User: The target is a DUF2262 domain-containing protein from Burkholderiales: MDHPVLGRLEPDPQISGELAGSVTLNGATIELRIEPGEDTLEATLASASHAVTSLADLDARCRALAAAEFLGSYNSDWRFGARDQADGTTETFEKPLLDAAGFAAALQPVALDVRGARSLGLSYGDGDMFWGHWVRVGSFDGPGFEDTHVSLEG

The starting design is a 64-residue minibinder: MERLYQISLYNPKTGKAVFFGLILDEELSEDELVDRALDRAKLLKGDEFDFDPENIEVYIKRVR

Co-folded model of the target and the binder:
Amino acid sequence: MDHPVLGRLEPDPQISGELAGSVTLNGATIELRIEPGEDTLEATLASASHAVTSLADLDARCRALAAAEFLGSYNSDWRFGARDQADGTTETFEKPLLDAAGFAAALQPVALDVRGARSLGLSYGDGDMFWGHWVRVGSFDGPGFEDTHVSLEG
Amino acid sequence: MERLYQISLYNPKTGKAVFFGLILDEELSEDELVDRALDRAKLLKGDEFDFDPENIEVYIKRVR
């Protein structure tokens, strides 16, 4: 289907009831996933359209929420590592200390998912901060993001 | 081939947790991997965390 705000949407060949598309965020193309669930398609598309219309502002807020949740543990724990070498020695290392702005800037947006009229999230590549996990910032109260959840995935 | 693990240690008595990455160039049994993870945690965090094996839950996830 062609949507005036969301662009081309196609049924997912693997996941019944899901629509797939793409949107632009700050010059980058990211994946769009839409699933009505128990809501109408019209209500779900309206929620998605609202999110996409303000996507840059939503992205900025999601990055700040991710930093509020994970910057502390990144700096204190996740940035550290050890590498056991083939010669039997061990090398310890540290990734850079970050401030909130540096943390937010390191996230790499990959997908917007919208599930029904009230559930949506932005997913981010971790910018080499979390050992290949990805970060999701989700909302349970639509694009207002007042009832949020931040998690490491993968 | 290198293997990347994410290590999580949790002390239920203190509520404290430690997270770090471990890169190995060999395959270890589950027990060997737990022992290696604890040893590397002591190397990285030293006295900041209580590493008494009776008080520590060890969670290991292969990332790559």
């Amino acid at each position: 289907m062609d949507h005036p705000v969301l662009g081309r949407l196609e049924p997912d060949p693997q996941i019944s009831g899901e629509l797939a598309g793409s949107v632009t965020l700050n010059g980058a193309t990211i994946e769009l996933r839409i699933e009505p669930g128990e809501d109408t398609l019209e209500a779900t598309l309206a929620s998605a359209s609202h999110a996409v219309t303000s996507l840059a502002d939503l992205d900025a807020r999601c990055r700040a929420l991710a930093a509020a949740e994970f910057l502390g543990s990144y700096n204190s724990d996740w940035r550290f590592g050890a590498r056991d070498q083939a010669d039997g020695t061990t090398e310890t290392f540290e990734k850079p200390l970050l401030d909130a702005a540096g943390f937010a800037a390191a996230l790499q947006p990959v997908a917007l998912d919208v599930r029904g009229a009230r559930s949506l999230g932005l997913s981010y590549g971790d910018g080499d901060m979390f050992w290949g996990h990805w970060v999701r910032v989700g909302s349970f109260d639509g694009p207002g993001f007042e009832d949020t959840h931040v998690s490491l995935e993968g | 081939m290198e293997r990347l693990y994410q290590i999580s240690l949790y002390n239920p008595k203190t509520g404290k947790a430690v997270f770090f990455g471990l890169i190995l160039d060999e395959e270890l049994s589950e027990d060997e991997l737990v022992d290696r993870a604890l040893d590397r945690a002591k190397l990285l965090k030293g006295d900041e965390f209580d590493f008494d094996p009776e008080n520590i839950e060890v969670y290991i996830k292969r990332v790559r």

How does it sit?

Expert: Every structure and binding outcome here is predicted, not measured. The binder's second strand pairs with a target strand, Gly21 and Ile23 making backbone hydrogen bonds to target Phe80, Ala82 and Asp84. Its helix covers target Thr90 and Thr92 and forms salt bridges with Asp77 and Asp84. Its first and third strands reach the target's Trp131 loop. Throughout, residues numbered above 64 belong to the target, the rest to the binder.

User: Is there any binding benefit from p.Phe20Leu/p.Arg40Lys?

Expert: None, it is a predicted liability, so the starting design remains the incumbent. Strand residue Phe20 only grazes the target, whereas helix residue Arg40 forms a salt bridge with target Asp84 and a hydrogen bond to Thr90. Lysine may not manage both, but the variant has no reliable pose, and neither mutation is isolated.

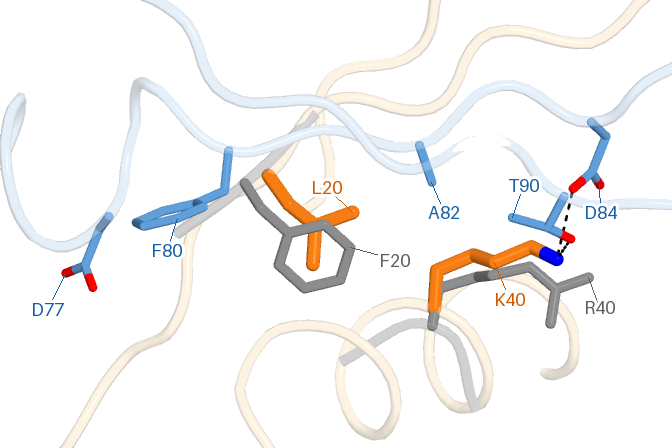
p.Phe20Leu/p.Arg40Lys near target Asp77, Phe80, Asp84 and Thr90, with old side chains gray, new ones orange and target residues blue. Only one of the repeated predictions is pictured each time, with dashes for its possible hydrogen bonds; some don't hold up in repeat predictions, and the text doesn't count them.

User: Would p.Phe19Tyr count as affinity-maturing?

Expert: Yes, predicted affinity improves, making this the incumbent. Either ring, on the second strand, rests against target Asp77 and Trp78, and binder Lys61 loses contact with His133. A hydroxyl may suit the partly polar surroundings, but the contacts don't explain the gain.

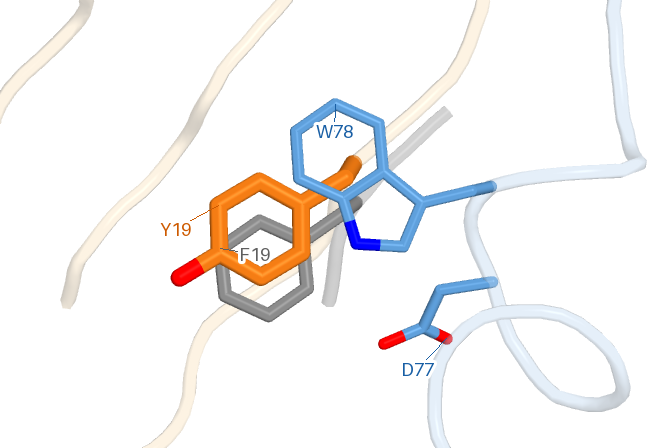
p.Phe19Tyr beside target Asp77 and Trp78.

User: What happens to binding with p.Glu2His/p.Ile23Ser?

Expert: Predicted binding falls sharply. In the incumbent, Glu2 forms a salt bridge with target Arg83, and Ile23 lies against Arg83 and Phe93. The variant cannot be placed confidently. Losing the negative charge, the hydrophobic bulk or both could be responsible.

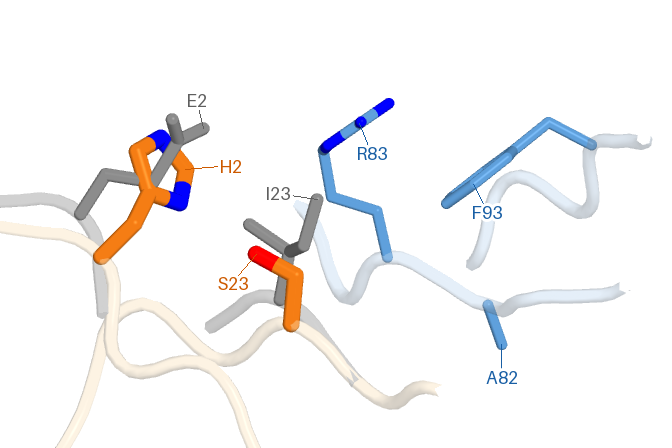
p.Glu2His/p.Ile23Ser near target Ala82, Arg83 and Phe93.

User: Does p.Gly21Leu/p.Ile23Asp make the binder less effective?

Expert: Yes, far less effective in the prediction, with no trustworthy pose. Both positions supply the backbone bonds joining the strands. Leucine may crowd a spot that fits glycine, while aspartate would put a charge against target Phe93.

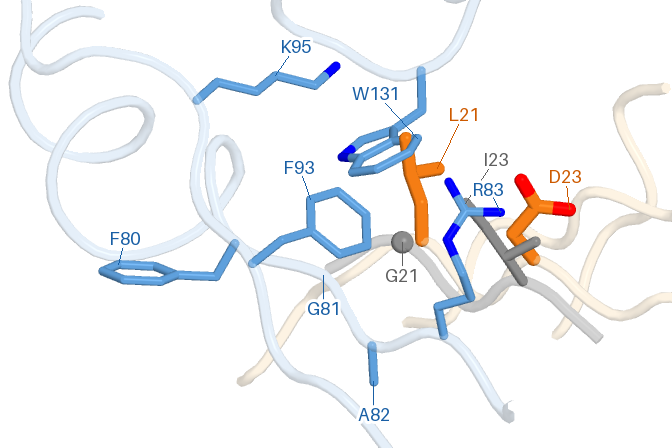
p.Gly21Leu/p.Ile23Asp laid onto the earlier design's pose, near target Phe80, Gly81, Ala82, Arg83 and Phe93.

User: In what direction, if any, does p.Val18Ile move binding?

Expert: Steeply downward, as modelled, and the pose becomes uncertain. Val18, on the second strand, merely brushes target Asp77, so its contacts don't explain why one extra carbon costs so much.

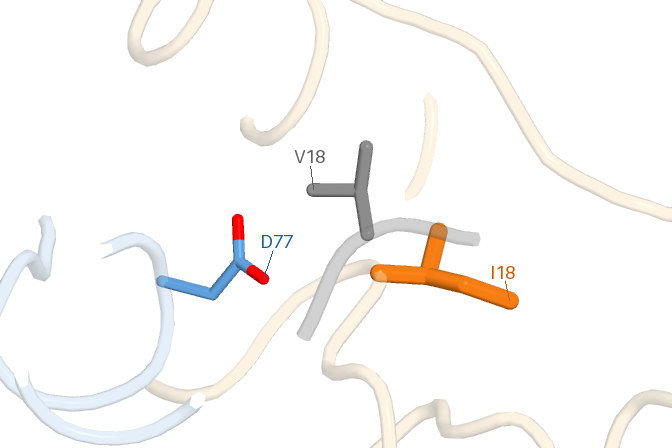
p.Val18Ile beside target Asp77.

User: Does p.Ile23Val/p.Asp25Pro bring any benefit?

Expert: Yes, a large predicted benefit, and it becomes the incumbent. Val23 keeps isoleucine's backbone bonds and its packing on target Arg83 and Phe93. Loop residue Asp25 has no stable contact, whereas Pro25 nestles against target Asp84, Gln85 and Ala86. Binder Glu26 no longer sits near the like-charged Asp84, Tyr19 gains a backbone hydrogen bond to Asp77, and Lys61 meets His133 and Gly154. A stiffer, less acidic loop plausibly helps, though credit belongs to the pair.

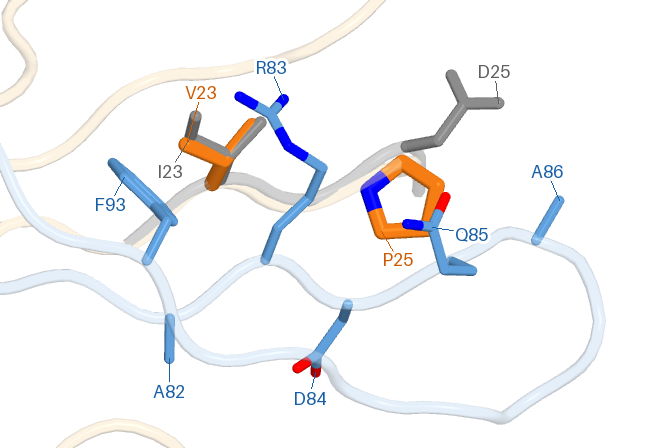
p.Ile23Val/p.Asp25Pro near target Arg83, Asp84, Gln85, Ala86 and Phe93.

User: Is p.Val23Ile/p.Leu44Ile an affinity-maturing change?

Expert: No, it erodes predicted affinity severely. Ile23 makes the same contacts as valine, while helix position 44 trades target Thr92 for Phe80 and keeps Gly81. Hydrogen bonds from binder Gln6 to His133 and Tyr19 to Asp77 disappear, suggesting a subtle shift in seating.

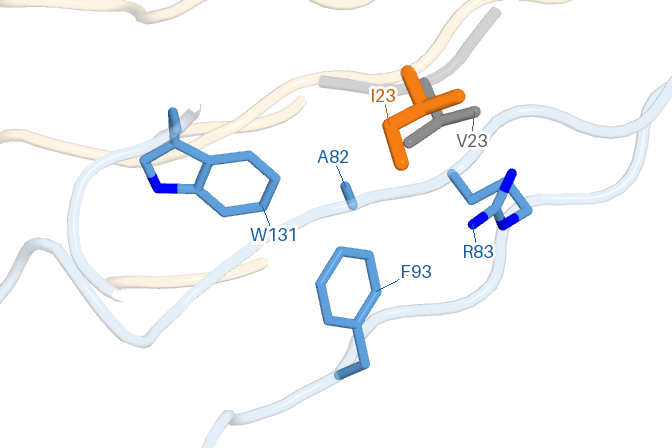
p.Val23Ile near target Ala82, Arg83, Phe93 and Trp131.

User: What happens if p.Pro12Val/p.Leu44Ile is introduced?

Expert: Predicted binding stays about level, and the incumbent stands. Loop position 12 has no lasting target contact either way, and Ile44 again swaps Thr92 for Phe80. That swap seems tolerable, which points to Ile23 in the previous trial, although neither mutation there is tested alone.

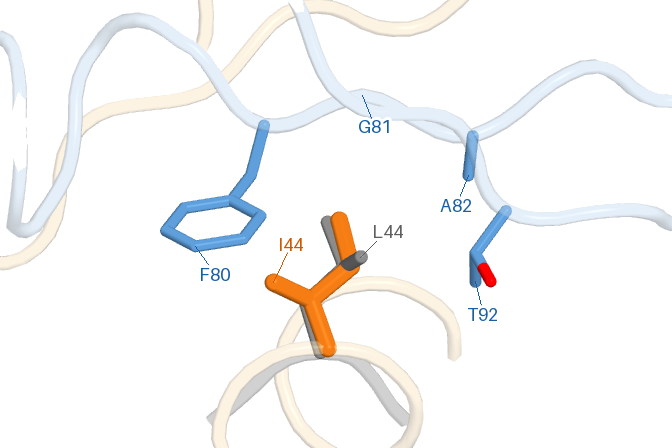
p.Leu44Ile near target Phe80, Gly81, Ala82 and Thr92.

User: Is the binder less effective with p.Gln6Arg/p.Pro25Asn?

Expert: Yes, it is predicted to be less effective. On the first strand, Arg6 adds hydrogen bonds to the backbone of target Trp131, Gly132 and Gly154 but gives up glutamine's packing on Trp78. Asn25 only skims the residues proline rests on, and Lys61 loses His133 and Gly154. The extra bonds apparently don't repay the lost packing.

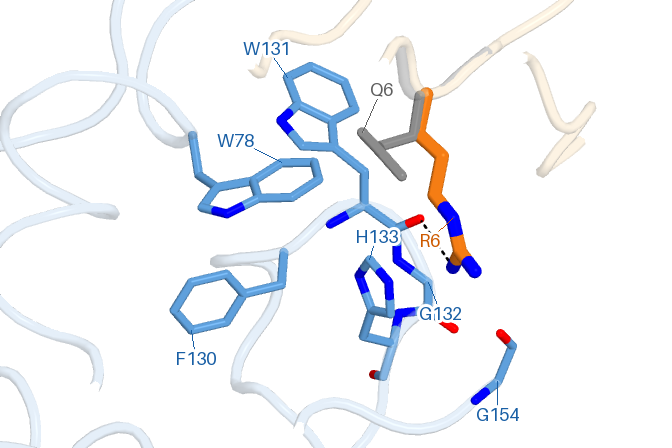
p.Gln6Arg near target Trp78, Trp131, Gly132, His133 and Gly154.

User: Which way does p.Leu4Phe/p.Gln6Met move binding?

Expert: Far downward, by prediction. Phe4 touches target Trp131 as leucine does. Met6 keeps glutamine's packing but cannot replace its hydrogen bond to His133, and Lys61 loses Gly154. The missing polar group or the bulkier ring could be to blame.

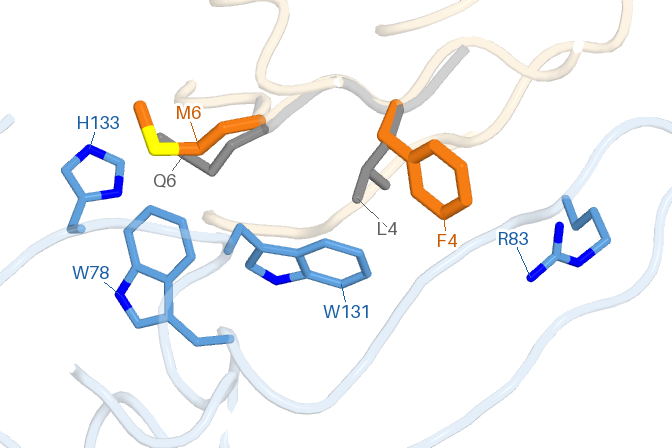
p.Leu4Phe/p.Gln6Met near target Trp78, Trp131 and His133.

User: Is anything gained from p.Asp52Glu?

Expert: No predicted benefit or real harm, so it is not kept. This loop position keeps its charge, and neither residue engages the target consistently.

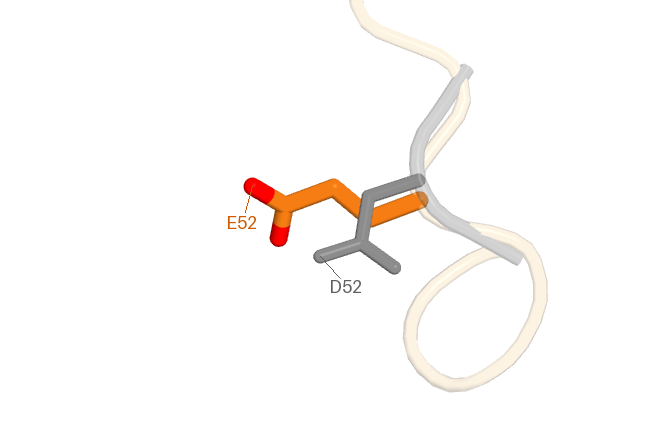
p.Asp52Glu, with no target residue close enough to draw.

User: Would p.Tyr59Glu mature affinity?

Expert: No, computed affinity drops heavily. Neither residue holds a target contact, yet Gln6 loses packing on target His133 and Lys61 on Gly154. Tyrosine may support the binder's sheet from the third strand, a role glutamate suits less well.

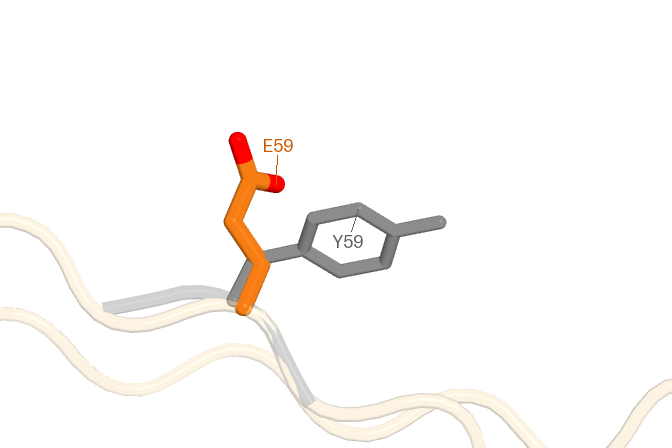
p.Tyr59Glu, with no target residue near enough to show.

User: What happens with p.Val18Ile on the present incumbent?

Expert: Predicted binding stays roughly put, and valine is retained. Ile18 brushes target Asp77 just as valine does, while Gln6 loses packing on His133. The earlier steep loss may therefore depend on the surrounding sequence or reflect predictive uncertainty.

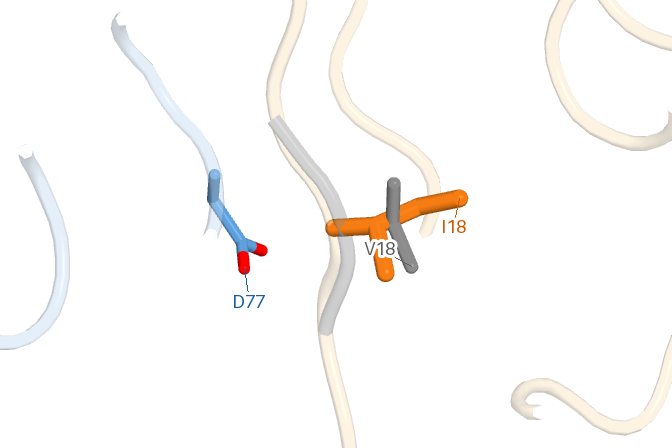
p.Val18Ile next to target Asp77.

User: Does p.Leu43Arg render the binder less effective?

Expert: Yes, modelled binding weakens. Leu43 sits against target Thr92 from the helix, whereas arginine only glances off Thr90, and Val23 loses Phe93. A compact hydrophobic side chain probably covers this threonine better than a long, charged one.

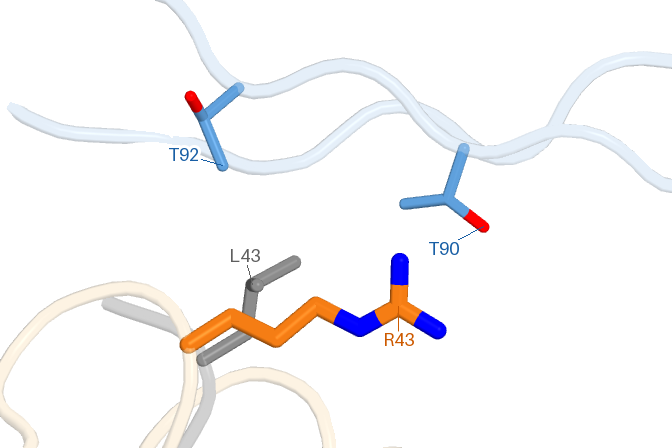
p.Leu43Arg near target Thr90 and Thr92.

User: Where does p.Leu4Ile/p.Leu22Phe take binding?

Expert: In no clear direction, as predicted, so the incumbent stays. Ile4 still meets target Trp131, and Phe22, on the pairing strand, adds Asp84 to its Ala82 contact. Gln6, Pro25 and Lys61 each lose some packing, perhaps offsetting that addition.

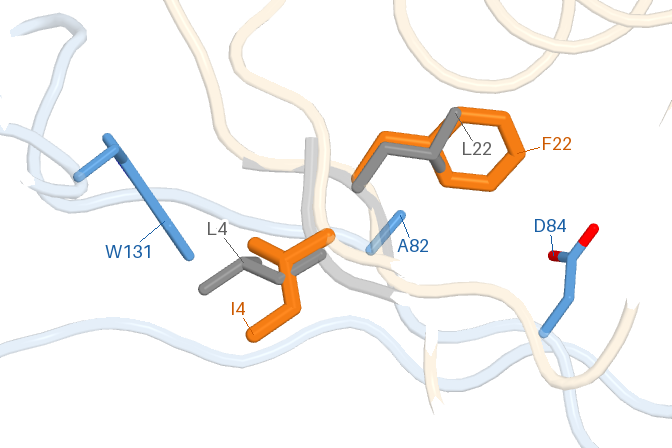
p.Leu4Ile/p.Leu22Phe near target Ala82, Asp84 and Trp131.

User: Any binding benefit from p.Pro25Asp/p.Leu43Glu?

Expert: None, it is a major predicted liability, leaving no dependable pose. Proline's fit against target Asp84 through Ala86 and leucine's against Thr92 both give way to acidic side chains. Lost packing and repulsion from Asp84 are plausible causes.

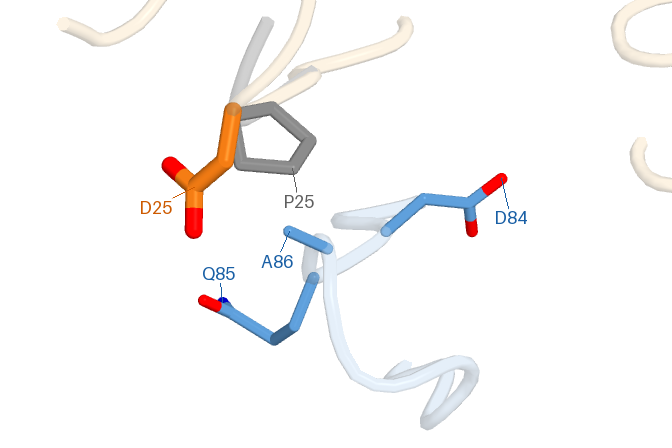
p.Pro25Asp near target Asp84, Gln85 and Ala86.

User: Would p.Val63Pro be considered affinity-maturing?

Expert: No, expected affinity erodes greatly. Val63, on the third strand, lies against target Trp131, while proline shifts to Gly132 and His133. Gln6 gains a bond to the Phe130 backbone, but Val23 loses Phe93 and Lys61 loses Gly154. Proline, lacking a backbone NH, may distort the strand.

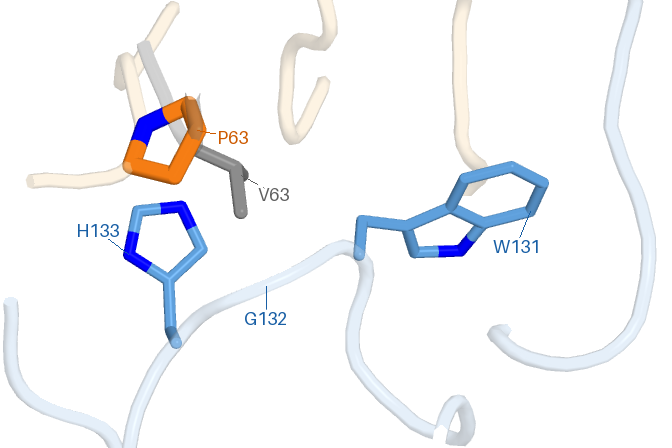
p.Val63Pro near target Trp131, Gly132 and His133, with the old binder laid onto the new pose.

User: Which design is best overall, and what does this target want?

Expert: The best carries p.Phe19Tyr/p.Ile23Val/p.Asp25Pro, with a confidently modelled interface and far better predicted binding than the start: MERLYQISLYNPKTGKAVYFGLVLPEELSEDELVDRALDRAKLLKGDEFDFDPENIEVYIKRVR

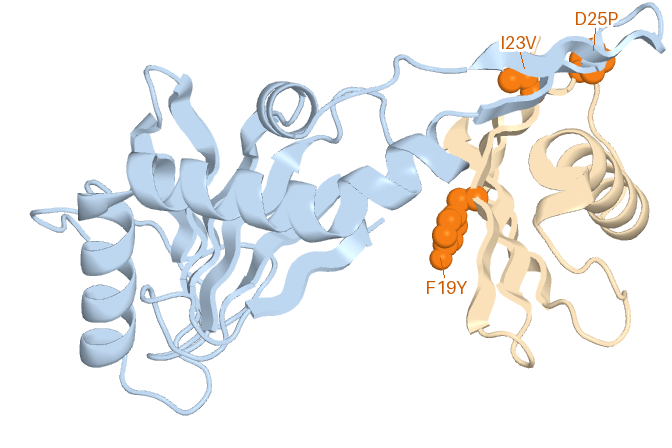
The final complex, target pale blue and binder pale orange, with side chains that differ from the start as orange spheres.

The predictions favor a binder strand paired with target Phe80 through Asp84, with glycine at 21, a small hydrophobic valine at 23 and proline in the following loop at 25. They favor tyrosine at 19 against target Asp77 and Trp78, and leucine at 43 over Thr92. Around target Trp131 and His133, the preferred design has aliphatic residues at 4 and 63 and a hydrogen-bonding glutamine at 6. It retains salt bridges from Glu2 to target Arg83, Arg36 and Arg40 to Asp84, and Lys45 to Asp77, though none is tested alone.

The predictions disfavor arginine at 43, glutamate at 59 and proline at 63. Judging from paired mutations only, they also argue against bulk at 21, polar residues at 23 and replacing Pro25.